A Minibinder for a RelE/ParE Family Toxin

A phenylalanine on one of the target's helices, a turn away from a valine on one side and a serine on the other, presented a broad aromatic ring at the binding site. The target was a type II toxin-antitoxin system RelE/ParE family toxin from Asticcacaulis, or possibly one domain of it. All structures and binding effects described here came from prediction, not laboratory measurement.

Target sequence: MTAPYVLSAEAVKAFRDISRTTAARWGTDQAAKYLSILITGFEDIAANPRRGRLYASERTGEFRTRRFGRHHVVYIIEPNAPVIIAGLFHERMDLPARLALLTAKPRR

Starting sequence of the 90-residue binder: EEYINLHEELYKFFKEKIEAADSEASFIAAFAKSFGSGFDPKELADVFRKYKSISPGDKAKKKKIVRDYISSLSPISRAFIYLLAAALRQ

In silico complex, binder last:
Amino acid sequence: MTAPYVLSAEAVKAFRDISRTTAARWGTDQAAKYLSILITGFEDIAANPRRGRLYASERTGEFRTRRFGRHHVVYIIEPNAPVIIAGLFHERMDLPARLALLTAKPRR
Amino acid sequence: EEYINLHEELYKFFKEKIEAADSEASFIAAFAKSFGSGFDPKELADVFRKYKSISPGDKAKKKKIVRDYISSLSPISRAFIYLLAAALRQ
């Protein structure tokens, strides 16, 4: 059994923040339902990685994005490796601005 | 930079709970209290027994048993475990 996807540290932090805020606002049952949408989304991304909208430049490399629930899921396709979930951004956020910050960080 | 496998986080949580339980019954009761009808007690008993039946030195088989169980869960059941595991972590 292999992992079809992995999360960056920033994506895990975002996922935890979503978990905490949805549980606090709506209760654990609704939080679990929402988190299951995101988890199913990660699995679908891993199974169909090229379906996402391509965001690319020579400076930043290639990101793909797909929306699940109220969040944009930003990911990177790596040859012969699990898909990397690089960010989770609420739909009201400025996605281009957030993507620019991610590309400034992947060089680590 | 280290990437994080969500199934690995769930595996660690399950491993801790199985190893900390005084009995099969206490293991099942901990989950039933926390998740209500979200988990099948027969499946929890089965995973506990299979895990405990493996030689302590065969960590790969133990890990496979728990990972297979986690993979068999619905996405919503996995989300409940993650919420509990995340609540126990700072």

The starting design touched the target in two main places. Near its N-terminus, Tyr3, Ile4 and Leu6 lay along a target strand, with Ile4 hydrogen bonding backbone to backbone with target Leu7. Its fifth helix crossed the target's helices, where binder Tyr82 met the phenylalanine, Phe15. Each mutant was made from the best design so far, the current lead, and compared with it.

The mutant Ala79Asn ranked about level with the starting design. In the binder's fifth helix, Ala79 had rested against target Ala32, Leu35 and Ser36, whereas the larger, polar asparagine found no stable partner. The binder shifted, bringing its Ile81 against target Ala32, Ser36 and Ile39, which may have offset the lost packing. The substitution was not kept.

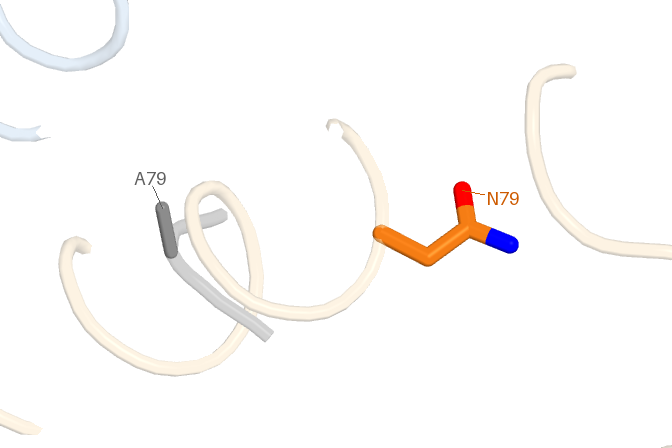
Ala79Asn, with the old binder laid onto the new pose and the old side chain gray, the new orange and the target's residues blue, though none lies close enough to be drawn. Throughout, dashed lines are the polar contacts of just the one model drawn; some don't hold up in repeat predictions, and the text doesn't count them.

Glu1Asp, Asn5Asp and Tyr82Lys together were predicted to bind far worse. No reliable pose emerged. Binder positions 1 and 5, in the N-terminal loop, had only grazed the target, but Tyr82 had packed on target Phe15. Replacing that ring with a positive charge near target Arg16 was a plausible cause, though not an isolated one.

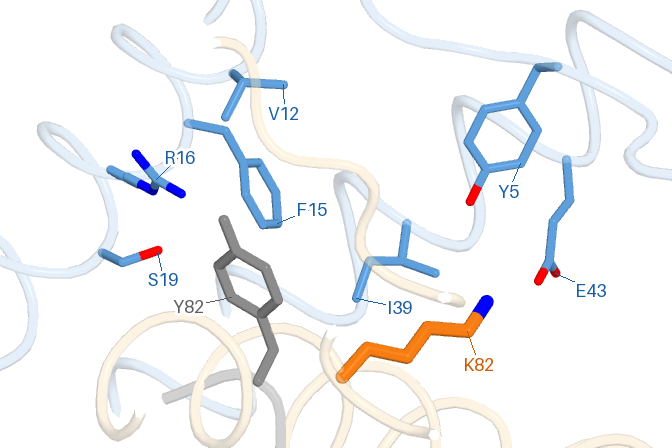
Tyr82Lys, laid onto the earlier pose, with target Val12, Phe15, Arg16 and Ser19.

Combining Tyr3Ile, Asn5Asp and Leu83Lys was expected to hurt binding severely. The binder's placement was again uncertain. Its Tyr3 had covered target Val6, Ser8 and Ile84, and its Leu83 had nestled among target Ser19, Ala31, Ala32 and Leu35. Burying a charge in that mostly nonpolar hollow would be costly, although Asn5Asp, shared with the previous mutant, could also have contributed.

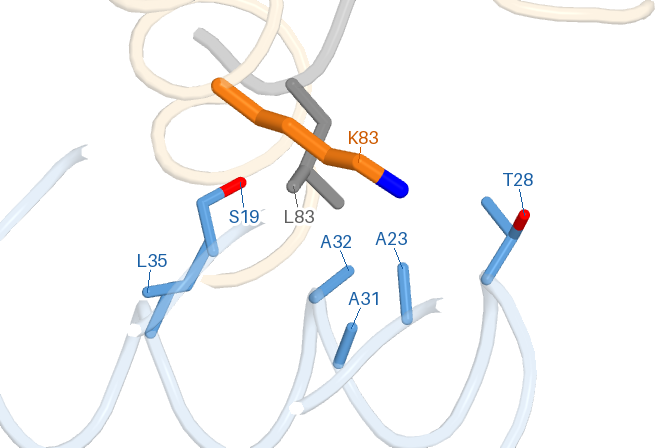
Leu83Lys among target Ser19, Ala31, Ala32 and Leu35.

Tyr82Phe left predicted binding essentially unchanged. The ring still lay on target Phe15 and also reached Arg16 and Ser19. Binder Glu9 gained a salt bridge to target Arg16, while binder Leu6 and Pro75 lost some packing. The tyrosine hydroxyl thus seemed dispensable, but the current lead stayed as it was.

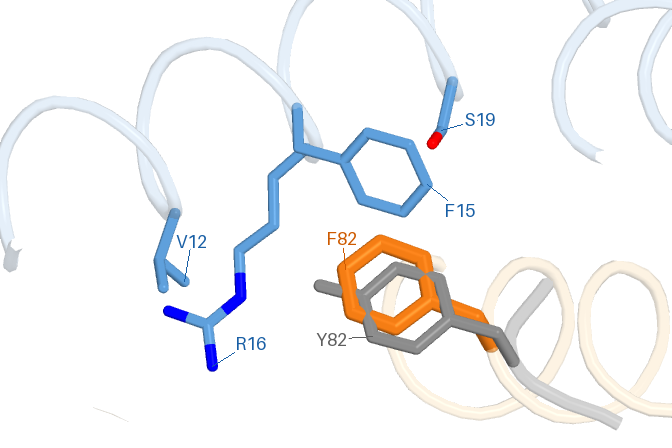
Tyr82Phe beside target Val12, Phe15, Arg16 and Ser19.

With Pro75Trp alone, the design ranked far lower. Pro75, early in the binder's fifth helix, had sat against target Ser36, and the mutant had no dependable pose. The likeliest inference was that a bulky indole could not fit where the helices approached so closely.

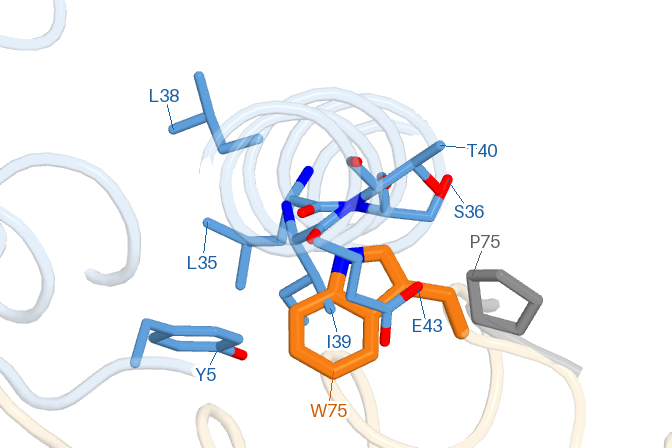
Pro75Trp, laid onto the earlier pose, with target Leu35, Ser36, Ile39 and Thr40.

The combination of Asp68Phe, Ile76Ser and Leu83Asn was predicted to impair binding. It too could not be placed with confidence. Binder Asp68, in the fourth helix, had lacked a regular partner, but Ile76 had packed on target Ala32 and Lys33, and Leu83 had occupied the hollow. Turning both hydrophobic side chains polar probably removed useful packing.

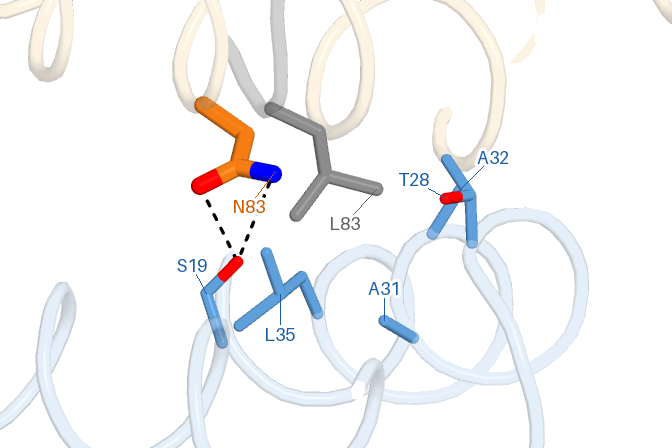
Leu83Asn with target Ser19, Thr28, Ala31, Ala32 and Leu35.

A mutant carrying Glu1Leu, Ala79Gly and Arg89Lys ranked much the same as the current lead. Without its methyl group, binder position 79 only brushed target Ala32, Leu35 and Ile39, and binder Pro75 and Ile76 also lost packing. Leu1 remained marginal, and Lys89 preserved a positive charge near target Arg16. None was retained.

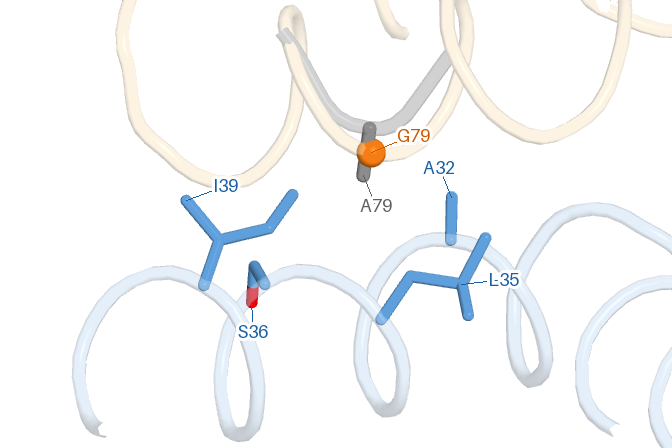
Ala79Gly facing target Ala32, Leu35, Ser36 and Ile39.

Pro75Val, Ala79Met and Tyr82Trp were jointly predicted to bind much worse. No trustworthy pose was found. These binder positions had faced target Ser36, Leu35 and Phe15, respectively, from successive turns of one helix. Added bulk along that face may have held the helix off the target, but the individual effects could not be separated.

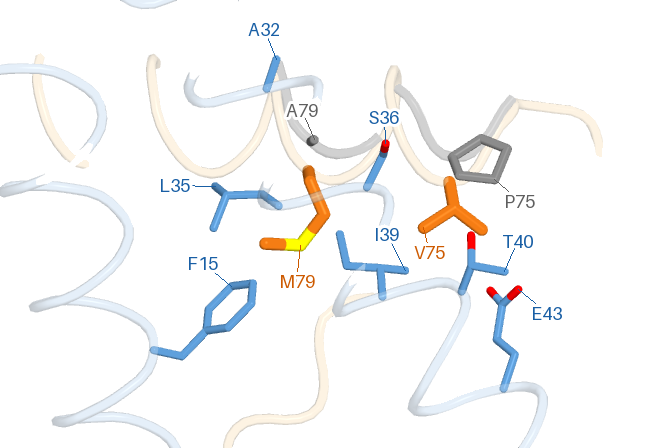
Ala79Met and Pro75Val, laid onto the earlier pose, with target Ala32, Leu35, Ser36 and Ile39.

Phe35Ser was predicted to improve binding. The phenylalanine, in a binder loop, had made no lasting contact, and the serine just touched target Asp29. So faint a contact hardly explained the gain, though a small polar residue may have suited the loop or its acidic neighbor better. This mutant became the current lead.

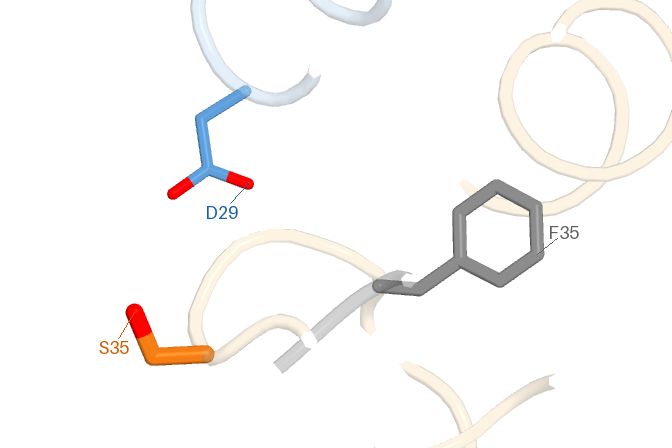
Phe35Ser near target Asp29, with the old binder laid onto the new pose.

Ser34Phe, in the same binder loop, ranked lower. Ser34 had hydrogen bonded to target Asp29, and phenylalanine, having no hydroxyl to offer the carboxylate, found no replacement contact. Loss of that bond was the simplest explanation.

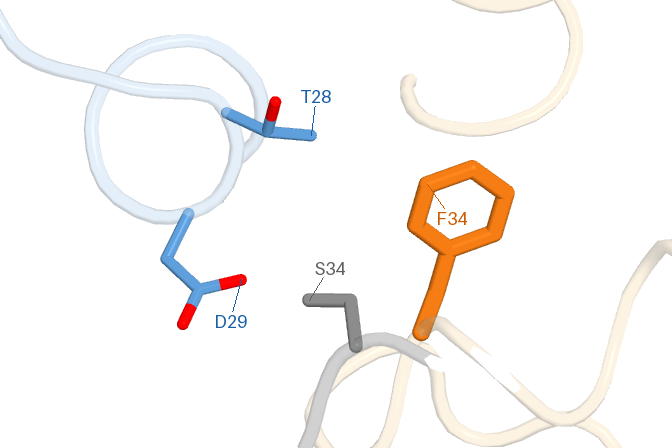
Ser34Phe beside target Thr28 and Asp29.

Together, Glu2Met, Glu9Arg and Tyr82Ala were expected to hurt binding. In the current lead, binder Tyr82 had packed on target Phe15 and Arg16 and hydrogen bonded to the latter; alanine kept only the Phe15 contact. Arg9, in the binder's first helix, put a like charge near target Arg16, while position 2 stayed peripheral. Lost packing, repulsion or both could have been responsible.

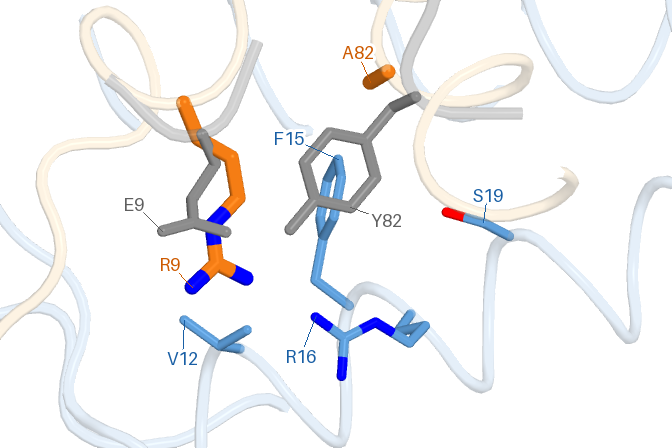
Tyr82Ala and Glu9Arg with target Val12, Phe15, Arg16 and Ser19.

The mutant with Glu2Lys, Tyr11Met and Ala86Gln was predicted to bind better. Binder Ala86, in the fifth helix, had scarcely reached target Ser19, but the longer glutamine packed along target Arg16, and binder Tyr82 gained contact with Ser19. Neither Lys2 nor Met11 engaged the target consistently. Glutamine offered the most visible explanation, without being tested alone, and all three entered the current lead.

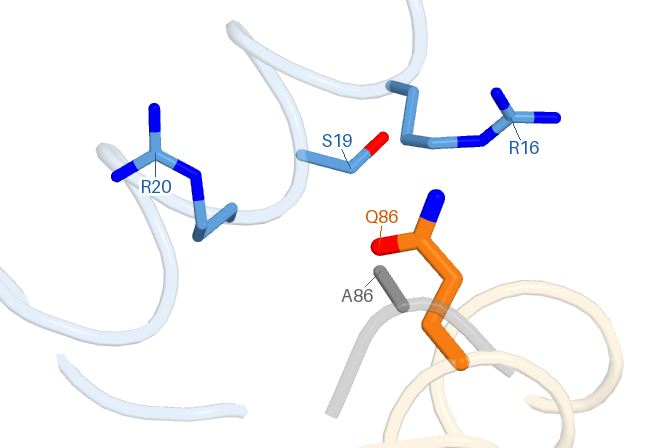
Ala86Gln with target Arg16, Ser19 and Arg20.

Asn5Ser, Arg67Tyr and Pro75Ala in combination ranked higher. Binder Ala75 maintained the packing on target Ser36, while Ser5 and Tyr67 only skimmed target Ala3 and Met1, respectively. Binder Gln86 gained a hydrogen bond to the backbone of target Arg16. Alanine may have let the helix settle more comfortably, but the credit could not be divided. All three were carried forward.

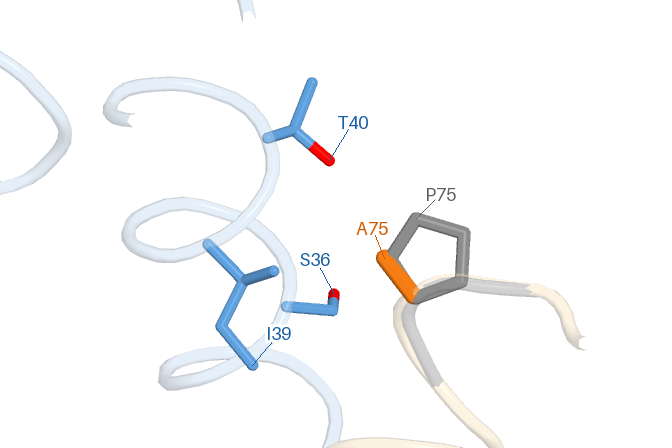
Pro75Ala facing target Ser36, Ile39 and Thr40.

Ser37Lys, Lys52Arg and Ala79Gly were together predicted to impair binding. Binder positions 37, in a loop, and 52, in the third helix, stayed clear of the target. Glycine reduced the packing on target Ala32 and Leu35 to a light touch and might have loosened the helix, although it had been tolerated in an earlier combination.

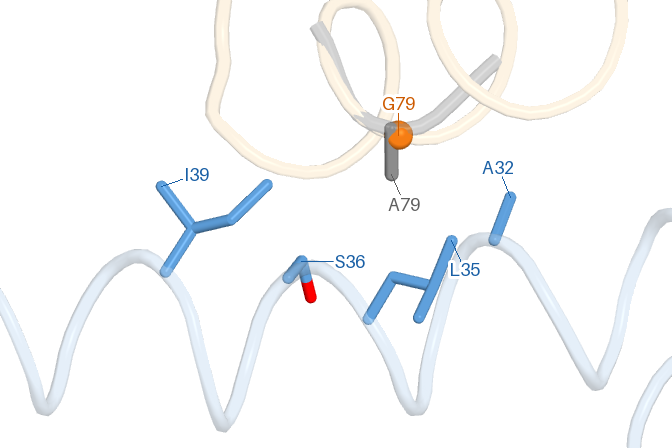
Ala79Gly with target Ala32, Leu35, Ser36 and Ile39.

When Phe14Val accompanied Ser37Lys and Ala79Gly, the mutant also ranked below the current lead. This time binder Lys37 formed a salt bridge with target Asp29, but Gly79 again made only glancing contact, and Val14, in the first helix, made none of note. Because both mutants shared Lys37 and Gly79, neither substitution could be singled out.

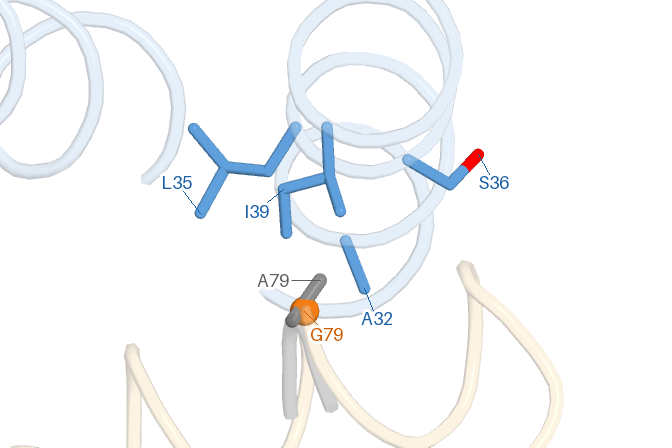
Ala79Gly opposite target Ala32, Leu35, Ser36 and Ile39.

The set Tyr3Trp, Ile4Met and Ala75Ser was predicted to bind worse. Binder Tyr3 had touched target Val6, Ser8, Ile84 and Arg107, whereas tryptophan retained only Ile84, suggesting a poorer fit. Met4 preserved the backbone bond to target Leu7, and Ser75 added a hydrogen bond to target Thr40, while binder Gln86 lost its bond to Arg16. The cause remained unresolved.

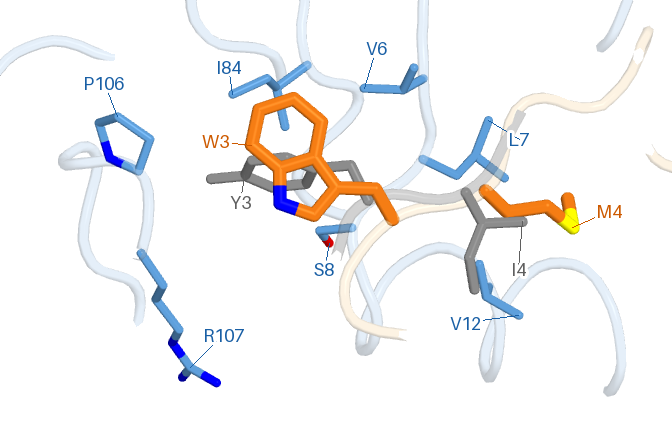
Tyr3Trp and Ile4Met with target Val6, Leu7, Ser8, Val12, Ile84 and Arg107.

Lys64Arg was expected neither to help nor to hurt. Neither side chain reached the target from the binder's fourth helix. The hydrogen bond from binder Gln86 to target Arg16 disappeared here too, suggesting that it contributed little. Lysine was kept.

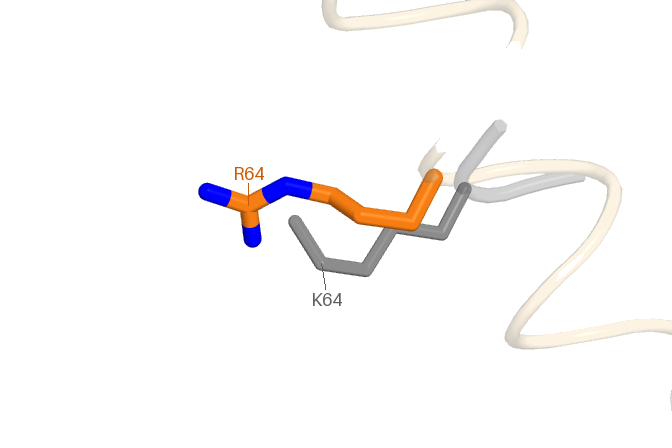
Lys64Arg, with no target residue close enough to be drawn.

For Tyr3Leu, the ranking barely moved. Binder Leu3 held on to target Val6 and Ile84 but gave up Ser8 and Arg107, and the Gln86 hydrogen bond was again absent. Covering the two nonpolar residues appeared sufficient at this position. The current lead kept its tyrosine.

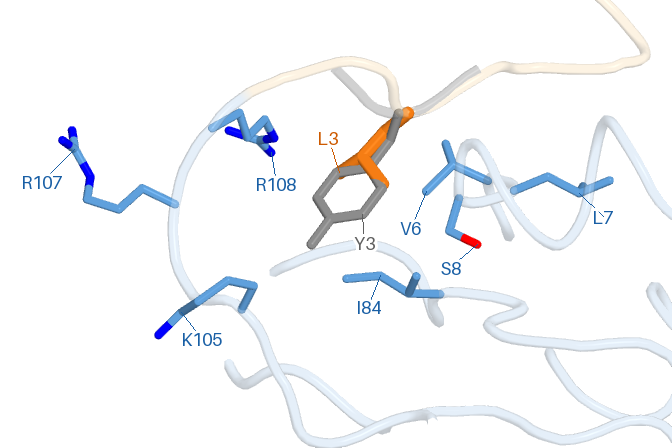
Tyr3Leu with target Val6, Ser8, Ile84 and Arg107.

The best design overall was the one completed by Asn5Ser, Arg67Tyr and Pro75Ala, which also carried Phe35Ser, Glu2Lys, Tyr11Met and Ala86Gln. It was predicted to bind far better than the starting design, with a confidently modelled interface.

Final sequence: EKYISLHEELMKFFKEKIEAADSEASFIAAFAKSSGSGFDPKELADVFRKYKSISPGDKAKKKKIVYDYISSLSAISRAFIYLLAQALRQ

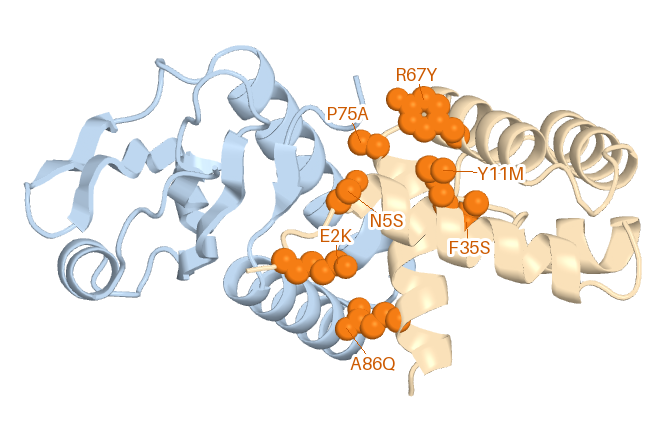
The final complex, with the target pale blue, the binder pale orange and side chains that differ from the start as orange spheres.

The predictions favored a binder that engaged both the target's strand and its helical face. At the strand, binder position 3 suited tyrosine or leucine over target Val6 and Ile84, while Ile4 paired with the backbone of target Leu7. Nearby, binder Leu6 packed on target Phe15 and Ile39.

Along the binder's fifth helix, the favored pattern was alanine at 75 and 79, close against target Ser36, Ala32 and Leu35; tyrosine or phenylalanine at 82, on target Phe15; and leucine at 83, in the hollow. Binder Ile76 and Phe80 added packing, Arg78 formed a salt bridge with target Glu43, and Gln86 reached target Arg16. In the loop near target Asp29, serine was preferred to phenylalanine at both binder positions 34 and 35.

The clearest things to avoid were tryptophan at binder position 75 and phenylalanine at 34, each tested alone. Evidence from combined substitutions also argued, less firmly, against polar or charged residues at 83, lysine or alanine at 82, added bulk along the helix face, and further positive charge beside target Arg16.